Mutations in a minibinder against TsaB

The target is TsaB from Paracoccaceae, the type 1 dimerization subunit of the tRNA (adenosine(37)-N6)-threonylcarbamoyltransferase complex.

Target sequence: MKILALDTAGPHCSVAVTEWREVLTSLTERMDRGQAERLVPMAQTALELAGVGWRDLDAIAVGVGPGNFTGIRIAVAAARGLALALDIRAIGVSTFDALALDCIGPVLVSLDARRGRYYLRGYGEADLSPRIADPHELRALPLPPGTVVLGHHAARIAADLELTAGPETSTPDPEAFAFAAHLIEGGEAPAPLYLRAADAALPSEPPPPILDDA

Starting binder sequence: RRRDDNPILLIIVDGDGEIILNTINDDGVDDKAYKAEELGPFSDEFLEDLIEALESAKEEKGRIVLVRDPEVPAENPLYRKLLRIIREFLRR

The predicted pose of the binder on its target:
Amino acid sequence: MKILALDTAGPHCSVAVTEWREVLTSLTERMDRGQAERLVPMAQTALELAGVGWRDLDAIAVGVGPGNFTGIRIAVAAARGLALALDIRAIGVSTFDALALDCIGPVLVSLDARRGRYYLRGYGEADLSPRIADPHELRALPLPPGTVVLGHHAARIAADLELTAGPETSTPDPEAFAFAAHLIEGGEAPAPLYLRAADAALPSEPPPPILDDA
Amino acid sequence: RRRDDNPILLIIVDGDGEIILNTINDDGVDDKAYKAEELGPFSDEFLEDLIEALESAKEEKGRIVLVRDPEVPAENPLYRKLLRIIREFLRR
């Protein structure tokens, strides 16, 4: 099973080509802008280096965030369009899922939500739905003892809550999205993960049209 | 390995009013971006490039896919005009 992974949820454009758990290619370019013009050409380069054709792909994994909102929307649009053109699945993978990949036991993933706030998600017995939180809300979270904190400010959060500190990396390698995609069931098209303090509902979008002329 | 020589024309409308034409074939990806000011009303250069890309895709029995940024509504005038042009071309 060959997967192309796309992630533009940060100041970067990242792509990977995997076959099951084997990384064939992993490319990352740092950029503040220009992800829209770089994403598909970078994916082509990754496929060429892997010796994999576009039509050899079984699925496309795409980062849905949380993170850089504009970058996420571009990657999701590209993943949906490519999957339709290739008649394969597009699979949305959160930044949380990519960072929590292969973790065992209760885990809290923390990401920077700007202005001193956190995007949070818990796994295992630390079962916490994705949310945005202020630092003063952390002590009220129902986290079991022994929860490992990963990601942004992991050491500080772990110290404040008397939990275990894990790695502070909050930017997954692009192949982690492909690996996590194997664990995601369902055929729903990927959509950006929107987390807001008031949980504003966003309009649903129809699938993109296919304008094919045989 | 599955082989299919048919090209893919991927057209993306982003939230800043930019249109990206991506031609994907065995030789690689050729992409070109058009800014909002270049598209309003649709410039002669953009229309020539779009028609050329559509003709190439049609002649090679390629797939043509139009997508939009999730924040661009289906009622967006630029998106609707682009969709109409593509549909009218494909009817011929």
């Amino acid at each position: 099973m060959k997967i192309l992974a796309l992630d533009t949820a940060g100041p970067h454009c990242s792509v990977a080509v995997t076959e099951w758990r084997e990384v064939l290619t992993s490319l990352t370019e740092r950029m503040d802008r220009g992800q829209a013009e770089r994403l598909v050409p970078m994916a082509q380069t990754a496929l060429e280096l892997a010796g994999v054709g576009w039509r050899d792909l079984d699925a496309i994994a795409v980062g849905v965030g949380p993170g850089n909102f504009t970058g996420i929307r571009i990657a999701v649009a590209a993943a949906r369009g490519l999957a339709l053109a290739l008649d394969i699945r597009a699979i949305g993978v959160s930044t949380f899922d990519a960072l929590a990949l292969d973790c065992i036991g209760p885990v809290l993933v923390s990401l920077d939500a700007r202005r001193g706030r956190y995007y949070l998600r818990g796994y295992g017995e630390a079962d916490l739905s994705p949310r945005i939180a202020d630092p003063h809300e952390l002590r009220a979270l129902p986290l079991p003892p022994g929860t490992v904190v990963l990601g942004h400010h992991a050491a500080r959060i772990a110290a404040d809550l008397e939990l275990t500190a894990g790695p502070e990396t909050s930017t997954p390698d692009p192949e982690a999205f492909a690996f996590a995609a194997h664990l995601i069931e369902g055929g729903e098209a990927p959509a950006p993960l929107y987390l807001r303090a008031a949980d504003a509902a966003l309009p649903s979008e129809p699938p993109p049209p296919i304008l094919d002329d045989a | 390995r599955r082989r299919d020589d048919n090209p893919i024309l991927l057209i993306i409308v982003d939230g800043d009013g930019e249109i990206i034409l991506n031609t994907i074939n065995d030789d690689g990806v050729d992409d070109k971006a058009y800014k909002a000011e270049e598209l309003g009303p649709f410039s002669d250069e953009f229309l020539e490039d779009l028609i050329e890309a559509l003709e190439s895709a049609k002649e090679e029995k390629g797939r043509i896919v139009l997508v939009r940024d999730p924040e661009v509504p289906a009622e967006n005038p630029l998106y609707r005009k682009l969709l109409r042009i593509i549909r009218e071309f494909l009817r011929r």

Every structure and binding outcome here comes from computation, not measurement.

1. What do R1H and L10V do to the starting binder? Prediction: the modelled interaction gets weaker. Binder Leu10, in the first strand, rests against target Gly81 and Leu82, while binder Arg1 has no lasting contact. The shorter valine may fall short of that surface, but the mutant cannot be placed reliably and the two effects cannot be separated. The starting binder remains the working design.

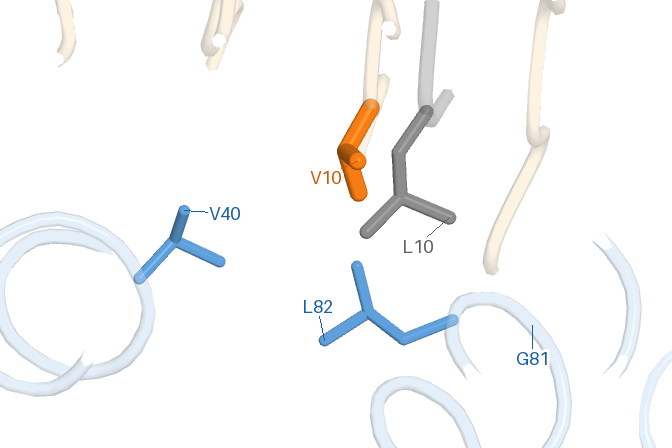
L10V near target Val40, Gly81 and Leu82, with the old side chain gray, the new one orange and target residues blue. Here and below, any dashes link polar atoms that lie close in one sampled model; the text follows the consensus of the predictions, so the two can differ.

2. How does a mutant with I8Q, K58Y and R63I fare? Prediction: it is disfavored by the calculation and set aside. In the working design, binder Ile8 lies against target Ala85 and Leu86, and binder Lys58 and Arg63 form salt bridges with target Asp213 and Asp212, respectively. The mutant has no dependable bound structure. Making a nonpolar contact polar and removing the positive charges could both contribute.

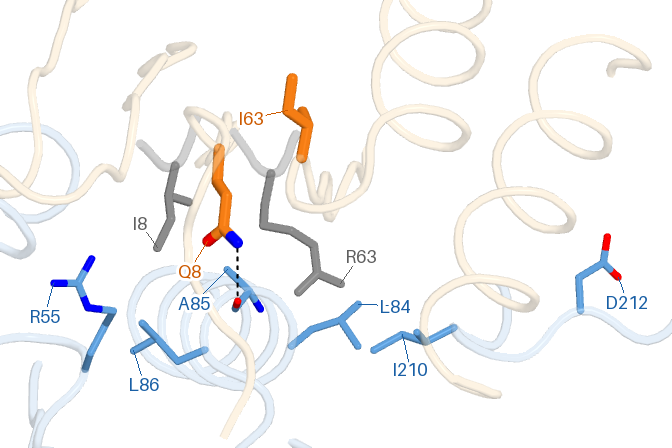
R63I and I8Q, with target residues including Ala85, Leu86 and Asp212.

3. What happens with N22Y alone? Prediction: the mutant is expected to be a stronger binder, and becomes the working design. Binder Asn22, in the second strand, only grazes target Val40. Tyrosine covers target Val40 and Pro41 and hydrogen-bonds to the backbone of Ala36. The binder shifts, and its Arg63 loses the salt bridge to target Asp212, but the ring's broader contact apparently outweighs that cost.

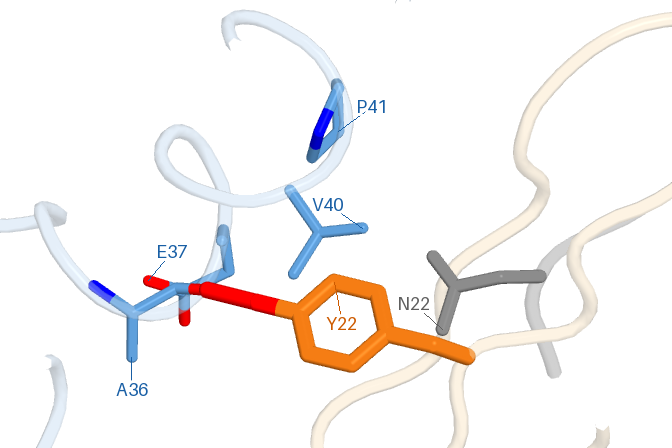
N22Y beside target Ala36, Glu37, Val40 and Pro41.

4. What follows from Y22F with K35P? Prediction: the modelled interaction weakens, so neither is kept. The binder shifts, and its Phe22 still meets target Val40 and Pro41 but has no hydroxyl to bond with Ala36. Binder position 35 has no stable target contact before or after, although proline could disturb the third strand, where it sits. The loss cannot be assigned to the hydroxyl alone.

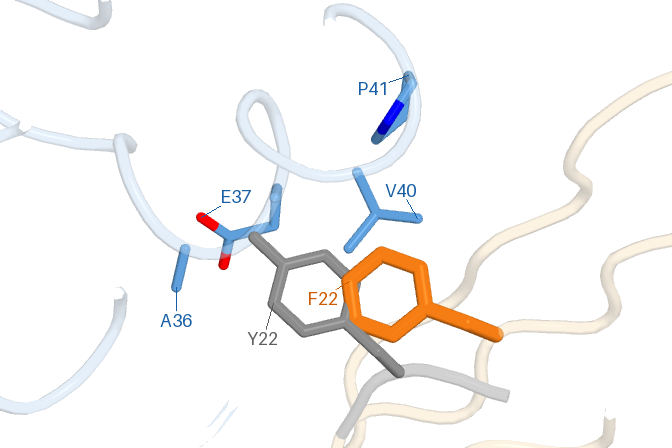
Y22F beside target Ala36, Glu37, Val40 and Pro41.

5. How do E18R and I20L, both in the second strand, affect the design? Prediction: the calculation favors them, and both are carried forward. Binder Glu18 sits close to the like charge of target Glu37, whereas Arg18 forms a salt bridge with it. The binder shifts, and its Leu20 touches target Ala36 more lightly than Ile20 does. Turning repulsion into attraction is the likelier explanation, though E18R is not tested alone.

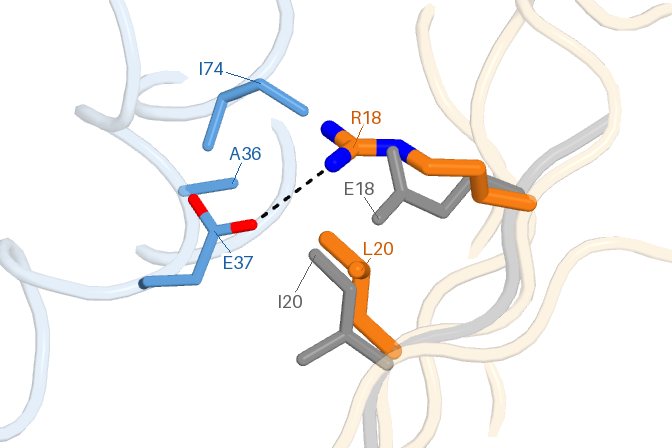
E18R and I20L near target Ala36, Glu37 and Ile74, with the old binder laid onto the new pose.

6. What is the effect of Y22H with D69E? Prediction: a much weaker binder is expected, and the working design stands. No reliable complex emerges, so only the old contacts offer clues. Histidine is smaller and more polar than tyrosine and may cover target Val40 less well. Glutamate keeps the charge of binder Asp69, but its extra length could upset that loop residue's salt bridge with target Arg73.

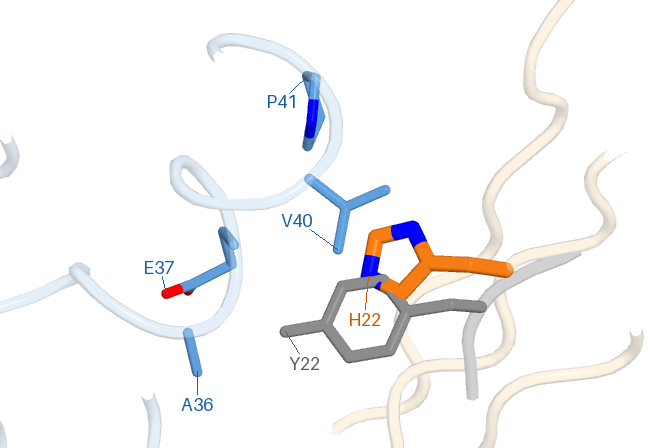
Y22H beside target Ala36, Glu37, Val40 and Pro41.

7. What about N25R with P70D? Prediction: the modelled interaction gets stronger, and both join the working design. Binder Arg25 gains only faint contact with target Gln44 and Trp54. In the binder's loop, Pro70 meets target Arg73, Val76 and Pro192, while Asp70 retains only Pro192. The benefit may be indirect: binder Asp26 gains a backbone hydrogen bond to target Gln44, and binder Glu71 trades a hydrogen bond with target Tyr194 for a salt bridge with Arg73.

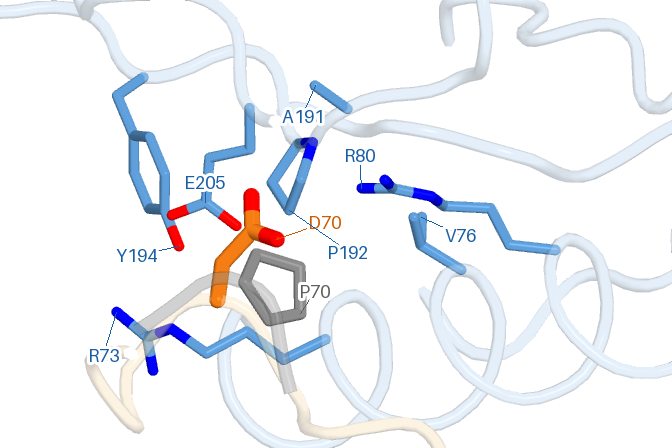
P70D among target residues including Arg73, Val76, Pro192 and Tyr194.

8. How does the combination R18N, L20Y, V67L and D70L fare? Prediction: it is strongly disfavored by the calculation and is dropped. Binder Asn18 loses the salt bridge to target Glu37, although binder Lys35 picks one up and Tyr20 settles against target Ala36 and Glu37. In the binder's fourth strand, Val67 contacts target Ala77 and Gly81, but Leu67 meets Pro208 instead. Binder Leu70 still touches target Pro192. Poorer fit at position 67 and the lost charges are plausible causes, none of them isolated.

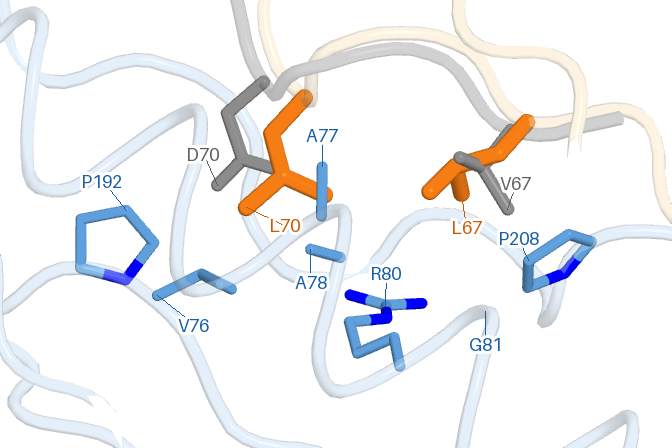
D70L and V67L, with target residues including Ala77, Gly81, Pro192 and Pro208.

9. What do L10K, V65A and L83E do together? Prediction: the modelled interaction gets far weaker, and none is retained. Binder Leu10 and Val65 cover the target helix around Gly81, and binder Leu83, in the second helix, meets target Leu211. The mutant's placement is uncertain. Adding charge to these nonpolar contacts while shrinking the valine probably makes them less favorable to bury.

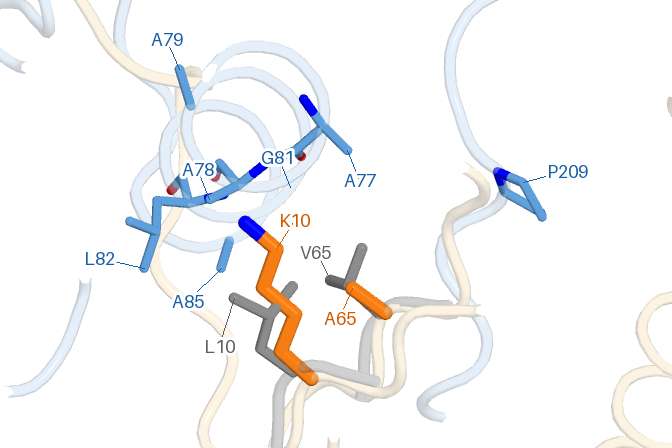
L10K and V65A laid onto the earlier design's pose, near target residues including Gly81, Leu82 and Ala85.

10. What comes of R2H, E52K and L90E? Prediction: computed binding is about the same, and the working design stays as it is. Binder positions 2 and 52 have no lasting target contact in either form. Binder Leu90, late in the second helix, touches target Leu211 and Glu90 does not, which suggests that this particular contact is dispensable.

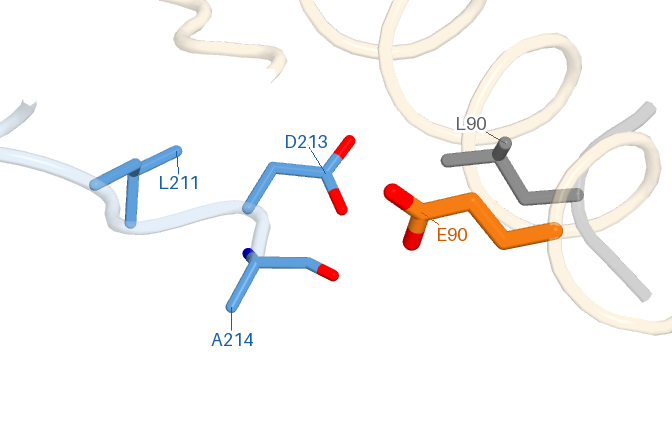
L90E near target Leu211, Asp213 and Ala214.

11. How does the design respond to R2D, D26Y and V67W? Prediction: the mutant is expected to bind much more weakly and is set aside. Binder Asp2 makes no stable contact, and binder Tyr26 meets target Gly53 but gives up the backbone hydrogen bond to Gln44. Binder Trp67 reaches target Arg80 as well as Ala77 and Gly81. However, the binder shifts, separating its Val65 from target Gly81 and its Asp70 from target Pro192. The bulky ring may be prying the surfaces apart.

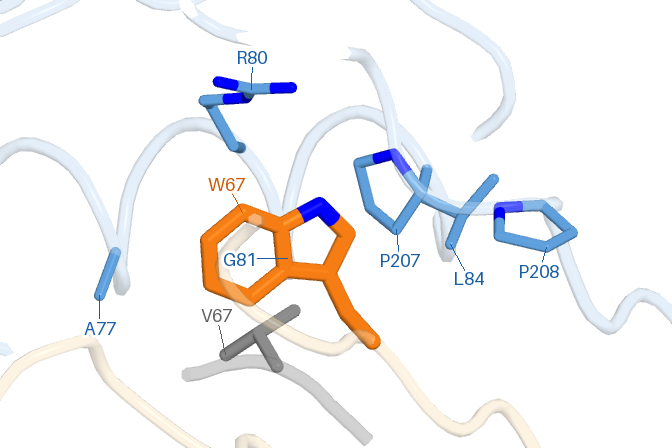
V67W among target residues including Ala77, Arg80 and Gly81.

12. What if D14N and E71N replace two acids with amides? Prediction: the modelled interaction is essentially unchanged, and neither is adopted. Binder Asn14 touches target Ile74 more lightly than Asp14 does, and binder Asn71 stays against target Arg73 without the salt bridge. New contacts from binder Leu20 to target Ala36 and from binder Asp70 to target Arg73 may compensate.

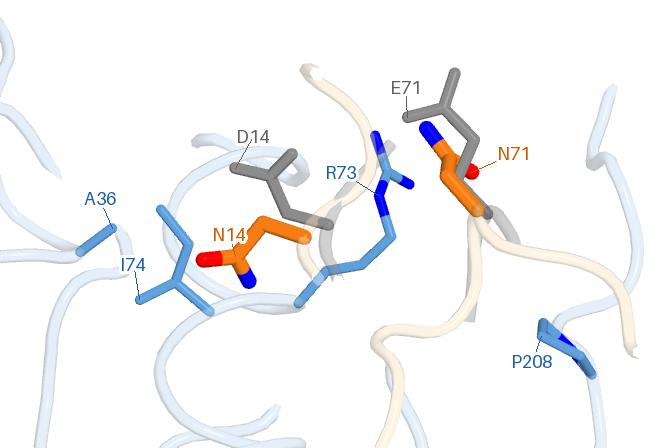
E71N and D14N, with target Ala36, Arg73, Ile74 and Pro208.

13. What results from D26E, D31S, E71M and L90E? Prediction: this mutant is favored by the calculation and becomes the working design. Binder Ser31, in the third strand, hydrogen-bonds to the backbone of target Glu37 and rests on Pro41, both of which Asp31 only brushes. Binder Met71 lies against target Phe69 and Arg73, while binder Asp16 takes over the salt bridge to Arg73 and binder Asp70 hydrogen-bonds to target Tyr194. Together these gains seem to outweigh the lost links from binder positions 18, 26 and 90 to target Glu37, Gln44 and Leu211, respectively.

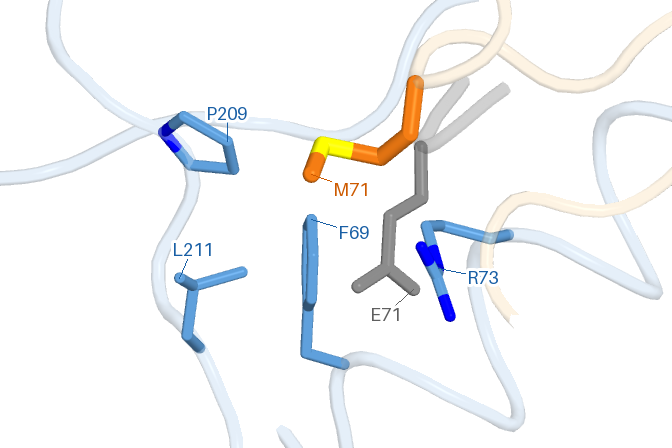
E71M with target Phe69, Arg73, Pro209 and Leu211.

14. What does Y22F do in the company of D4G and G15S? Prediction: the modelled interaction strengthens, and all three are kept. Binder Phe22 gives up the hydrogen bond to target Ala36 but spreads across Glu37, Val40 and Pro41. Binder Ser15 hydrogen-bonds to target Arg73 as binder Asp16 loses its salt bridge there. Binder Gly4 only skims target Arg55, while binder Leu10 gains target Ala78. Since Y22F also appears in mutant 4, its partners or surroundings probably decide the outcome, and the hydroxyl seems inessential.

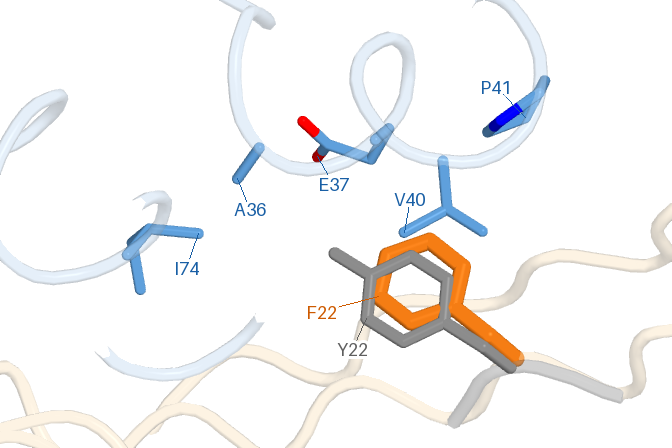
Y22F with target Ala36, Glu37, Val40, Pro41 and Ile74.

15. How do D14T, T23V and L78V fare? Prediction: a stronger binder is expected, and the three enter the working design. Binder Thr14 contacts target Ile74, as Asp14 does, but an uncharged, strand-favoring residue may suit that spot better. Binder positions 23 and 78 have no stable target contact before or after. Elsewhere, binder Arg18 regains its salt bridge with target Glu37, and binder Val67 reaches target Ile210. The contacts do not reveal which mutation is responsible.

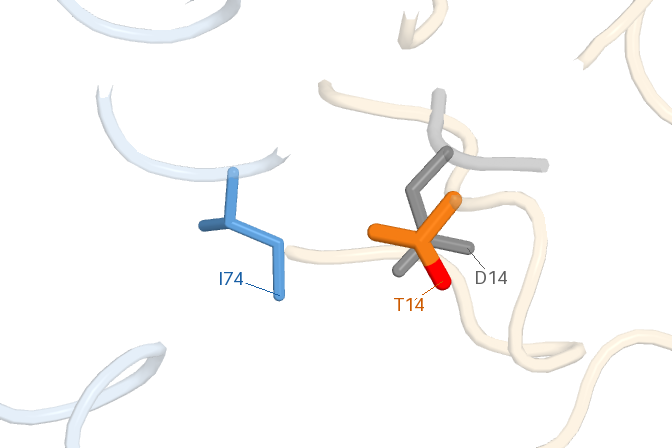
D14T beside target Ile74.

16. What does E90H do alone? Prediction: the calculation shows no clear preference, so Glu90 stays. Binder Glu90 hardly reaches target Asp213, whereas His90 contacts target Leu211 and Asp212 and hydrogen-bonds to the Leu211 backbone. Other contacts rearrange: binder Arg63 gains target Ile210 as binder Val67 loses it, and binder Arg68 leaves target Pro208. Gains and losses along the target's tail may cancel.

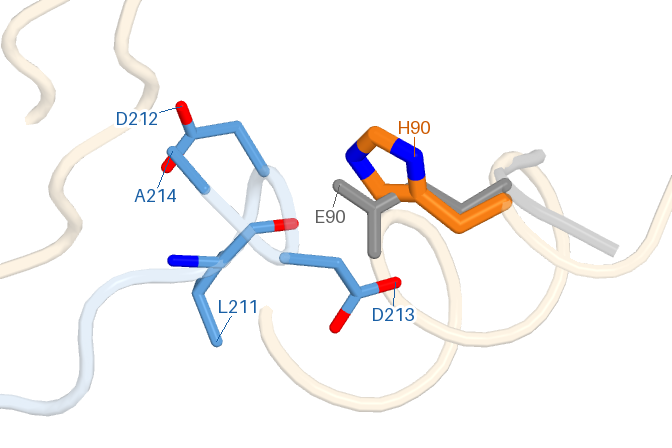
E90H beside target Leu211, Asp212, Asp213 and Ala214.

17. What is the effect of D5K with Y79R? Prediction: modelled binding stays about level, and neither is carried forward. Binder Tyr79, in the second helix, grazes target Pro209, while Arg79 lies against Leu211. Binder position 5 loses its faint contact with target Arg55, and binder Gly4 loses a backbone hydrogen bond to the same residue, perhaps offsetting any gain.

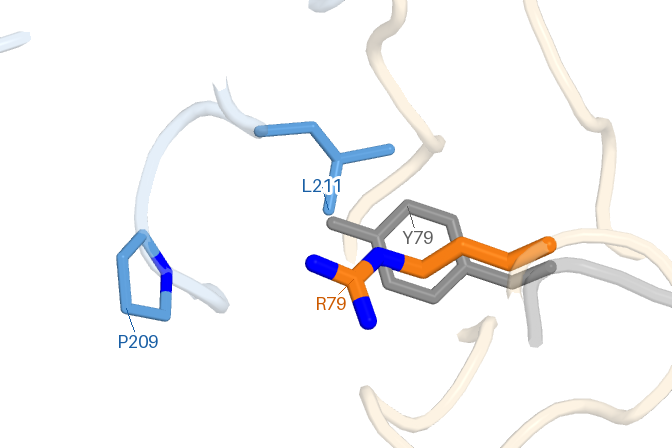
Y79R near target Pro209 and Leu211.

The best design overall is mutant 15, which has a confidently predicted interface and is expected to bind far more strongly than the starting binder. It carries D4G, D14T, G15S, E18R, I20L, N22F, T23V, N25R, D26E, D31S, P70D, E71M, L78V and L90E.

Final binder sequence: RRRGDNPILLIIVTSDGRILLFVIREDGVDSKAYKAEELGPFSDEFLEDLIEALESAKEEKGRIVLVRDDMVPAENPVYRKLLRIIREFERR

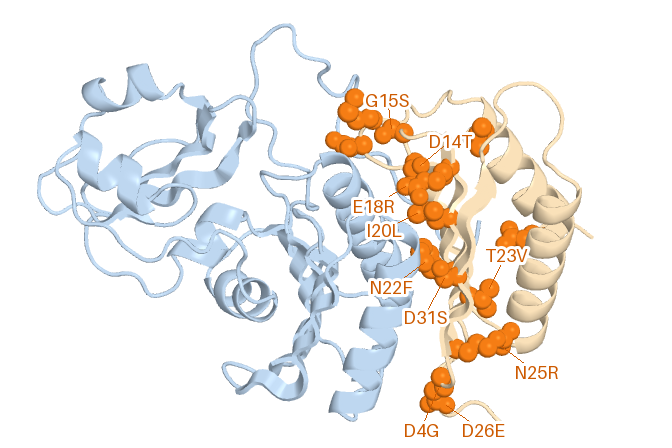
The final complex, with the target pale blue, the binder pale orange and side chains that differ from the start as orange spheres.

The predictions favor a binder that lays nonpolar strands across the target's helices. Binder Ile8, Leu10, Ile12, Val65 and Val67 cover the target surface from Ala77 to Leu86, with binder Thr14 next to target Ile74. Binder Phe22, Ile24 and Val29 surround target Val40. Both tyrosine and phenylalanine serve at position 22, and N22Y is the only gain traced to a single mutation.

Around this core, the favored designs place binder Arg18 and the small, polar Ser31 by target Glu37, and binder Asp69, Asp70 and Met71 by target Arg73. The target's tail is held by backbone hydrogen bonds from binder Ile64 and Leu66, a salt bridge from binder Arg63 to target Asp212, and binder Leu83 against target Leu211. Further tail contacts from binder positions 79 and 90 bring no clear predicted gain.

The changes to avoid come from combined mutations, so each is a tentative warning. The calculation disfavors mutants that shrink the nonpolar core or make it polar, enlarge Val67, put proline in the third strand, or pair histidine at position 22 with a longer acid at position 69.